# Tuning a nanobody against a bacterial cytoplasmic protein

The target is a cytoplasmic protein from a Vulcanimicrobiota bacterium.

Target sequence: MSVRFVSEPLLAAGAEYVTSPALSQGEPLLPRRFRWRNEELTIAEVTSTRRSTKDDRGDEYLAKHWYEVRLADGRDALIYFDRKVKRGVPRWWLYSIRSAD

Starting nanobody, numbered sequentially: QVQLQESGGGLVQAGDSLRLSCAASGRIFSVISMGWFRQAPGKEREFVAGIYWNSGRTHYADFVKGRFTISRDNVKNTVYLQMNSLKPEDTAVYYCAAETLRSFRGGRGGYAYWGQGTQVTVSS

All structures and binding effects described here are computed, not measured.

## Trial 1

The nanobody takes two mutations: Tyr52 to Val in CDR2 and Gly106 to Trp in CDR3. Tyr52 hydrogen-bonds to target Asp55 and rests against Glu60 and Tyr61, while Gly106 has no lasting contact.

The pair is predicted to weaken binding, so the starting design remains the template for further mutations. Trp106 reaches target Lys54 and Asp56, but Val52 lacks the hydrogen bond. Either that loss or tryptophan's bulk could be responsible.

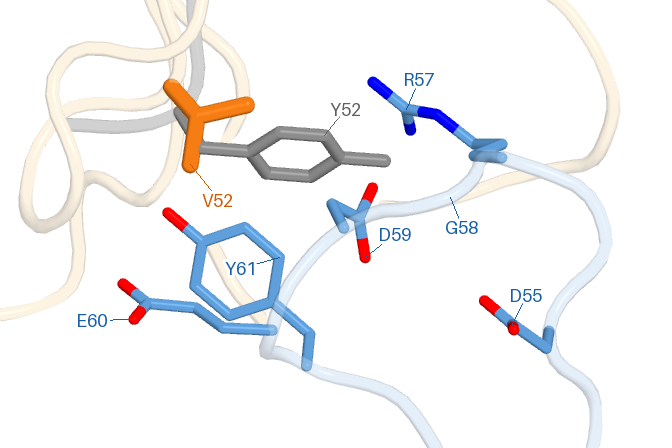
Tyr52 to Val near target Asp55, Glu60 and Tyr61, with the old side chain gray, the new orange and the target blue. Here and below, any dashes link polar atoms that lie close in one sampled model; the text goes by what most predictions agree on, which may be fewer bonds.

## Trial 2

Ser30 to Asn in CDR1 accompanies Ser55 to Asp in CDR2. Ser30 grazes target Glu68 and Leu78, and Ser55 hydrogen-bonds to target Glu60.

Predicted binding hardly changes, and the template stays. Asn30 gains a hydrogen bond to Glu68, while Asp55 puts a negative charge beside Glu60, so the effects may cancel.

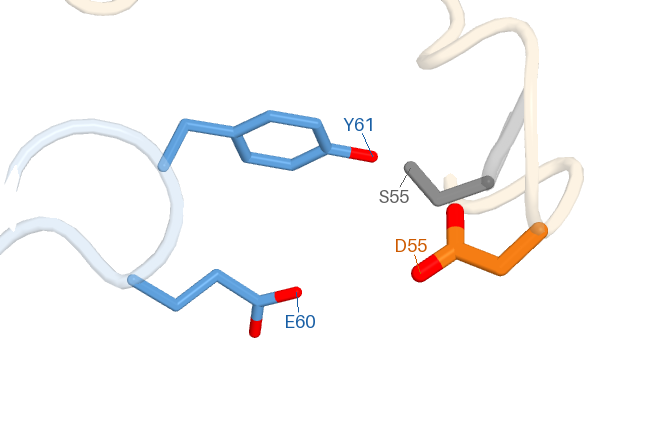
Ser55 to Asp beside target Glu60 and Tyr61.

## Trial 3

Ser55 to Asn swaps the hydroxyl that bonds to target Glu60 for an amide.

The mutation is predicted to be harmless, but is not kept. Asn55 makes the same hydrogen bond, which probably explains the tolerance.

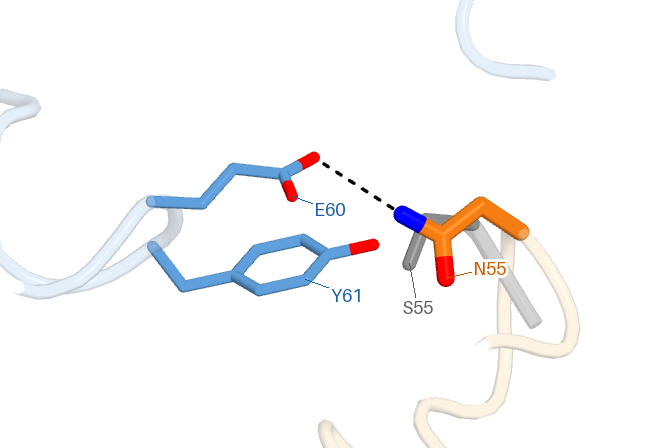
Ser55 to Asn beside target Glu60 and Tyr61.

## Trial 4

Phe29 to Tyr adds a hydroxyl to a CDR1 ring lying against target Val3, Asp76, Ala77, Leu78 and Arg98.

By the model, this design is more likely to bind, and it becomes the template. Tyr29 retains a backbone hydrogen bond to target Ser96 and adds a side-chain bond to Glu68. The hydroxyl seems to suit this greasy patch's acidic edge.

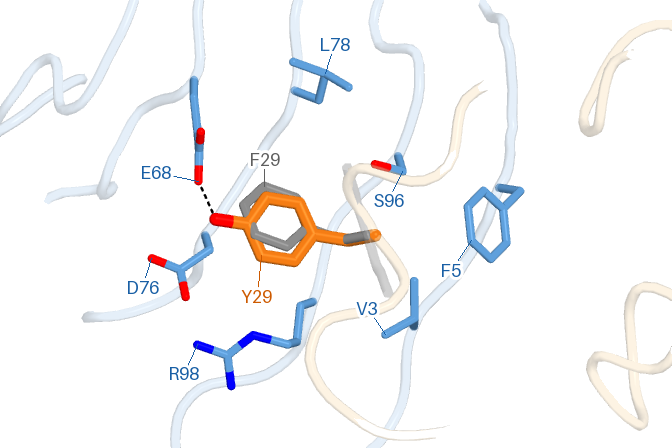
Phe29 to Tyr among target Val3, Glu68, Asp76 and Arg98.

## Trial 5

Ser55 to Leu and Gly106 to Tyr enlarge two small residues. In this template, Ser55 only brushes target Tyr61, and Gly106 skims target Asp59 and Leu62.

Together they are predicted to impair binding and are dropped. Leu55 meets target Glu60 and Tyr61, and Tyr106 lies along target Asp55, Asp56 and Arg57. Covering charged groups may cost more in lost hydration than the contacts repay.

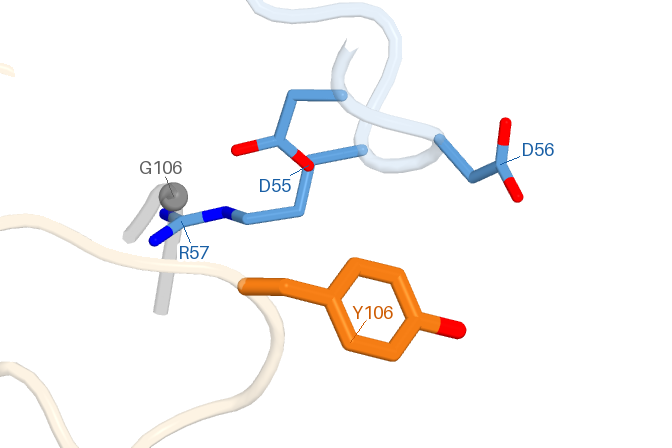
Gly106 to Tyr by target Asp55, Asp56 and Arg57, with the old binder overlaid on the new pose.

## Trial 6

Asn54 to Glu alters a CDR2 residue that touches target Phe5 and Tyr95, hydrogen-bonding to Ser7 and the Tyr95 backbone.

The prediction is weaker binding, so Asn54 stays. Glu54 bonds to target Ser7 and Tyr61 but gives up Phe5 and the backbone bond. It may be too long for the site.

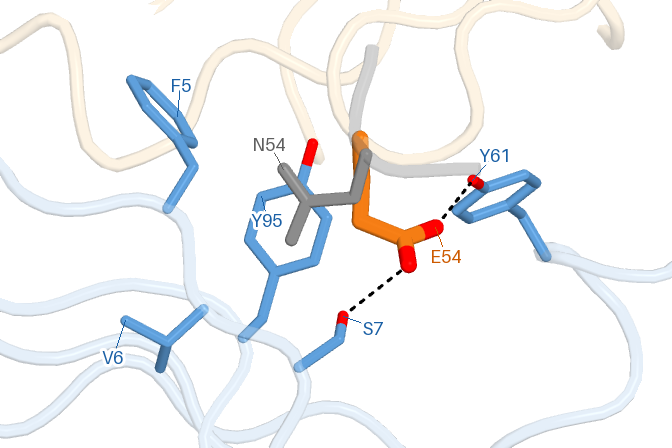
Asn54 to Glu near target Phe5, Ser7, Tyr61 and Tyr95.

## Trial 7

Trp53 to Leu in CDR2 comes with Leu101 to Val in CDR3. Trp53 leans on target Phe5, and Leu101 on target Arg50, Trp66 and Leu78.

The pair is predicted to improve binding, and both enter the template. Leu53 still touches Phe5, while Val101 sits against Trp66, Glu68 and Leu78, keeping a backbone bond to Arg50. Smaller side chains may seat the loops better, though neither mutation can be credited alone.

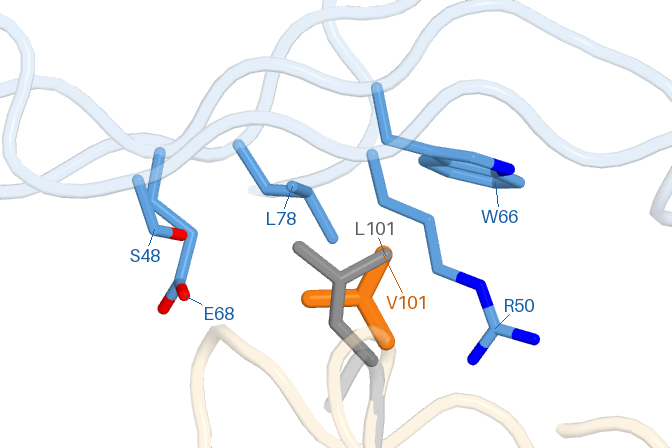
Leu101 to Val among target Arg50, Trp66, Glu68 and Leu78.

## Trial 8

Next come nanobody Arg57 to Lys in CDR2 and Phe104 to Leu in CDR3. The arginine forms a salt bridge with target Asp59, and the ring contacts target Arg50, Ser52 and Leu62.

The model rates this design less likely to bind, and it is set aside. Lys57 trades the bridge for a bond to the target's Gly58 backbone, and Leu104 keeps only its backbone bond to Arg50. Either the lost bridge or the lost packing could matter.

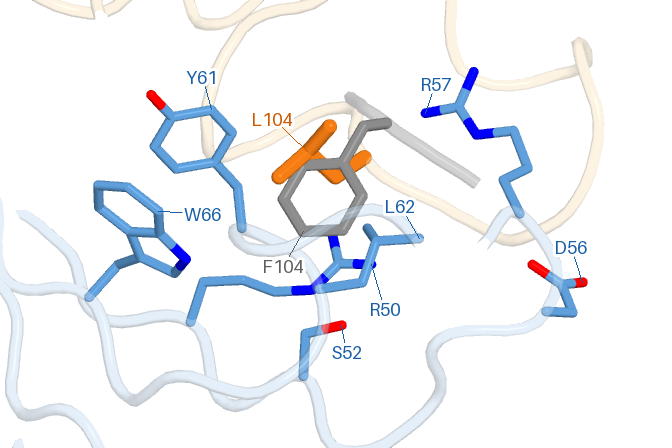
Phe104 to Leu near target Arg50, Ser52 and Leu62.

## Trial 9

CDR1 receives Ile28 to Val and Tyr29 to Phe. Ile28 touches target Val3 and Phe5, while Tyr29 bonds to target Glu68.

The predicted effect is neutral, leaving the template unchanged. Val28 keeps both contacts, and Phe29 loses the bond but reaches target Leu78. A salt bridge from nanobody Arg27 to Glu68 may compensate.

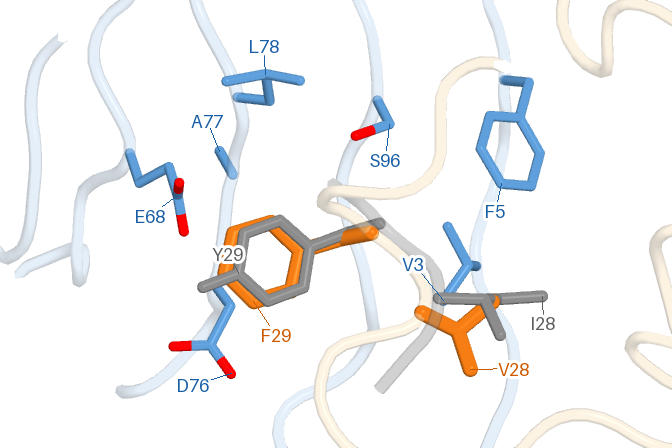
Ile28 to Val and Tyr29 to Phe by target Val3, Phe5 and Glu68.

## Trial 10

Asn54 to Asp adds charge to a residue that now contacts only target Tyr95.

This is predicted to strengthen binding and joins the template. Asp54 hydrogen-bonds to target Ser7 and Tyr61 and nestles against both, as well as Tyr95. Since Glu carried the same charge and fared worse in an earlier template, the shorter reach probably matters.

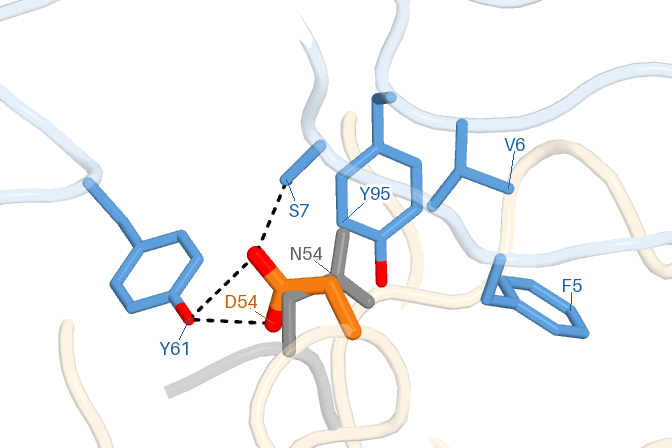
Asn54 to Asp among target Ser7, Tyr61 and Tyr95.

## Trial 11

Val31 to Ser changes a CDR1 residue whose backbone hydrogen-bonds to target Tyr95.

The mutation is predicted to be harmful and is discarded. Ser31 loses that bond and only skims the target. Valine's branched side chain may hold the backbone in position.

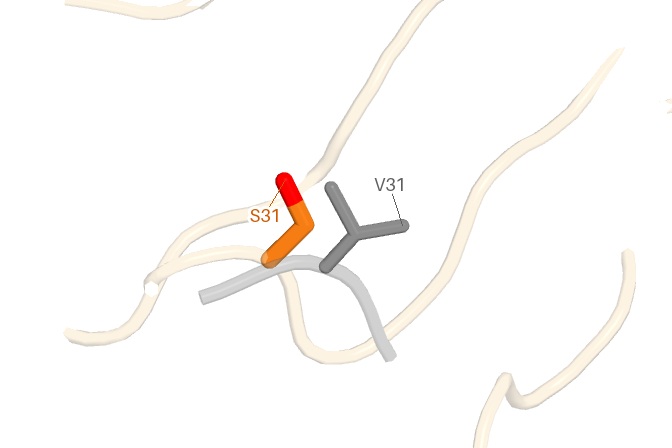
Val31 to Ser, with no target residue near enough to draw.

## Trial 12

Ile28 to Leu reshapes a side chain resting on target Val3.

Predicted binding is much the same, so Ile28 stays. Leu28 also reaches Val3, suggesting that this spot accepts various aliphatic shapes.

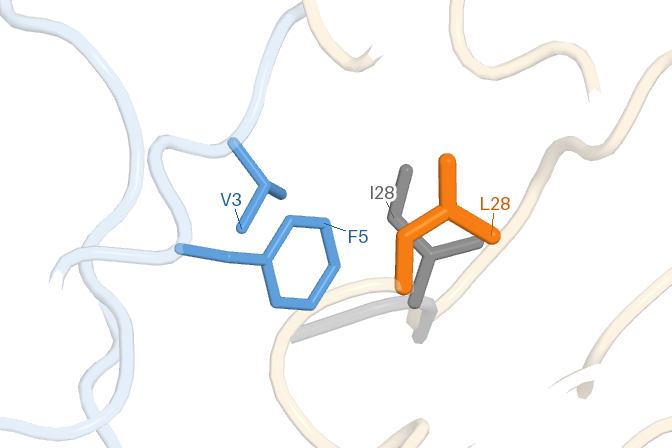
Ile28 to Leu beside target Val3 and Phe5.

## Trial 13

Tyr29 to Phe and Val101 to Leu restore two starting residues. Tyr29 contacts target Val3, Glu68, Asp76 and Ala77, and Val101 contacts target Trp66, Glu68 and Leu78.

By the model, the result is far less likely to bind, and the template stands. Phe29 keeps its neighbors, whereas Leu101 exchanges Glu68 and Leu78 for Arg50. Phe29 was tolerated in trial 9, so suspicion falls on Leu101, but the contacts do not explain so large a drop.

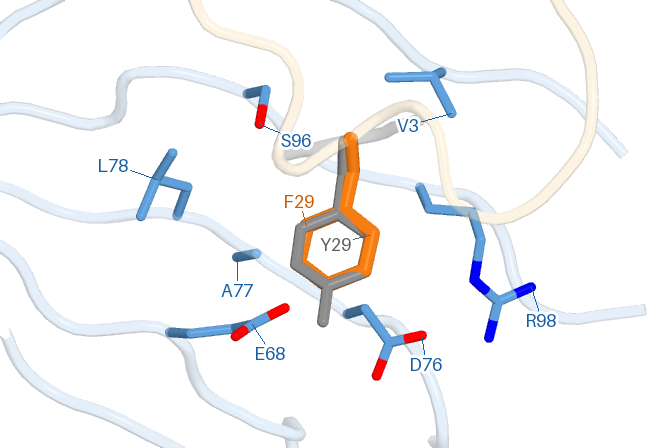
Tyr29 to Phe among target Val3, Glu68, Asp76 and Ala77.

## Trial 14

Tyr29 to Ile removes the ring from that same patch around target Val3 and Glu68.

The swap is predicted to be harmless, though it is not adopted. Ile29 leaves Glu68 but adds packing against target Ser96, Ile97 and Arg98. Hydrophobic bulk apparently can stand in for the ring.

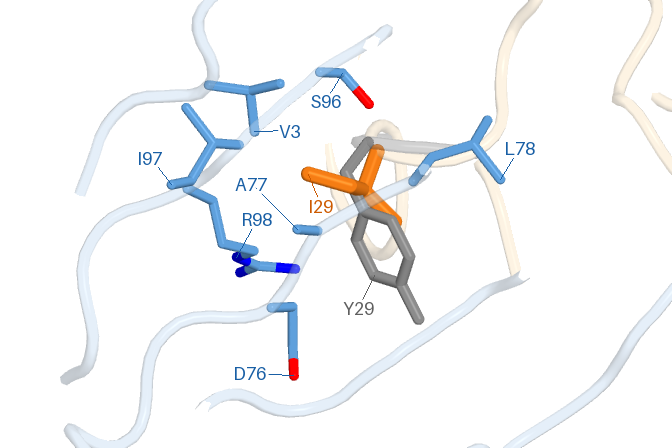
Tyr29 to Ile near target Val3, Ser96, Ile97 and Arg98.

## Trial 15

Val101 to Asn puts an amide where valine meets target Trp66, Glu68 and Leu78.

Binding is predicted to weaken, so Val101 remains. Asn101 has the same neighbors, which suggests a chemical mismatch: a polar group sheds water to lie against largely nonpolar ones.

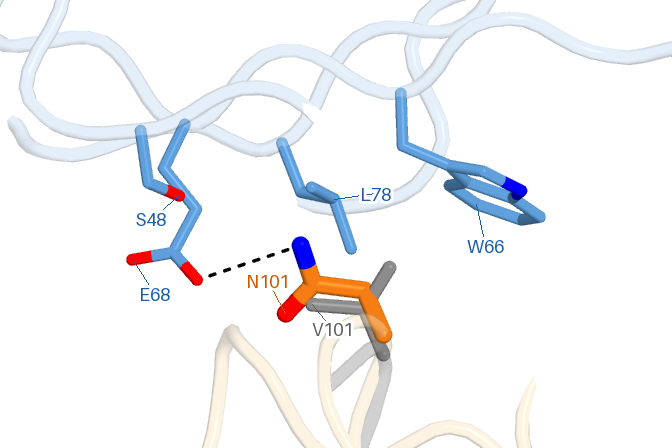
Val101 to Asn against target Trp66, Glu68 and Leu78.

## Trial 16

Arg27 to Pro in CDR1 is paired with Arg102 to His in CDR3. Arg27 forms a salt bridge with target Glu68, while Arg102 hardly reaches target Ser48, Arg50 and Glu68.

The design is about as likely to bind, by the model, and neither mutation is kept. Pro27 makes no stable contact, but His102 hydrogen-bonds to Ser48 and Glu68, perhaps offsetting the lost bridge.

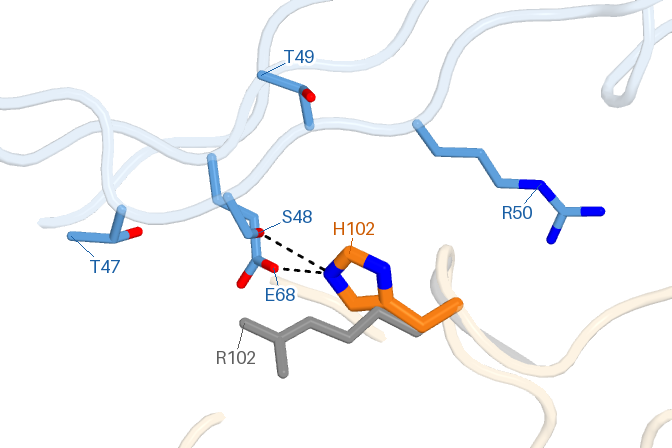
Arg102 to His near target Ser48, Arg50 and Glu68.

## Trial 17

Gly26 to Pro and Tyr29 to Asn both fall in CDR1. Gly26 grazes target Arg98, and Tyr29 covers target Val3, Glu68, Asp76 and Ala77.

The combination is predicted to impair binding and is dropped. Pro26 makes little contact, and Asn29 keeps Val3 and gains Arg98 but leaves the other three. Lost hydrophobic bulk is a plausible cause, as is proline's rigidity.

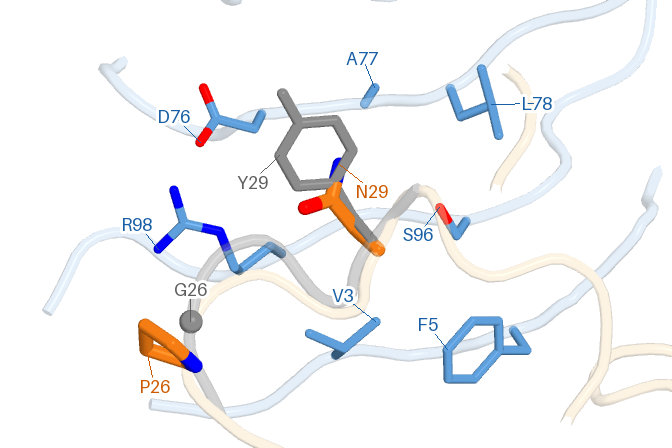
Gly26 to Pro and Tyr29 to Asn near target Val3, Asp76 and Arg98.

## Trial 18

Asp54 to Trp places a large ring where aspartate bonds to target Ser7 and Tyr61.

This is predicted to be very harmful, and Asp54 stays. Trp54 loses both side-chain bonds and spreads across target Glu60, Tyr61, Lys64, Trp66 and Tyr95. The nanobody shifts, and its Ile32 loses a backbone bond to Tyr95, suggesting the ring is too big to fit.

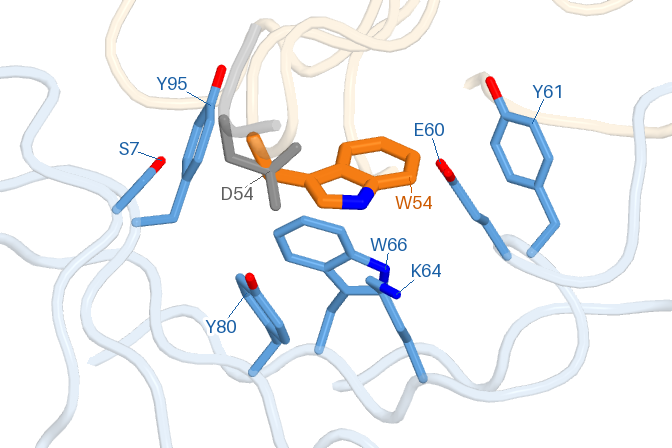
Asp54 to Trp among target Ser7, Tyr61, Trp66 and Tyr95, with the old binder overlaid on the new pose.

## What this target wants

The best design carries Phe29 to Tyr, Trp53 to Leu, Asn54 to Asp and Leu101 to Val. It is predicted to be far more likely to bind than the start, with a confidently modelled interface.

Final sequence: QVQLQESGGGLVQAGDSLRLSCAASGRIYSVISMGWFRQAPGKEREFVAGIYLDSGRTHYADFVKGRFTISRDNVKNTVYLQMNSLKPEDTAVYYCAAETVRSFRGGRGGYAYWGQGTQVTVSS

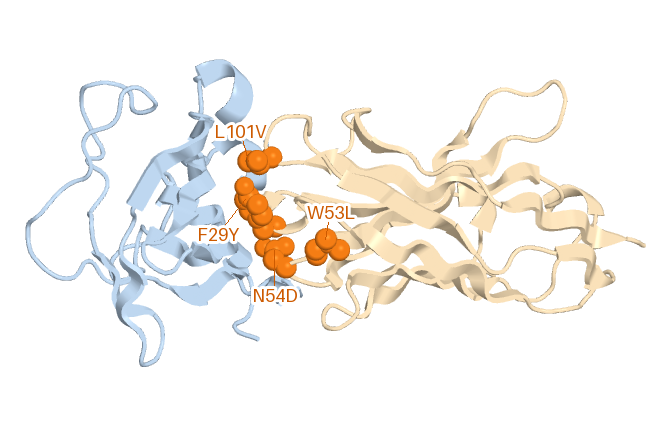
The final complex, with the target pale blue, the nanobody pale orange and the mutated side chains as orange spheres.

The predictions favor a nanobody with a sizable, mostly hydrophobic residue at 29, such as Tyr or Ile, and Val at 31. They favor a short hydrogen-bond acceptor, Asp, at 54 facing target Ser7 and Tyr61. Compact, nonpolar Val suits 101, against target Trp66 and Leu78, with Leu at 53 beside target Phe5. Backbone bonds from nanobody residues 29, 31, 32, 101 and 104 support the interface, and its Arg57 and Phe104 seem worth keeping.

Nanobody positions 28 and 55 tolerate conservative swaps. The predictions discourage long or bulky residues at 54, the polar replacements tried at 31 and 101 and, less certainly, Leu at 101 or large aromatics at 106.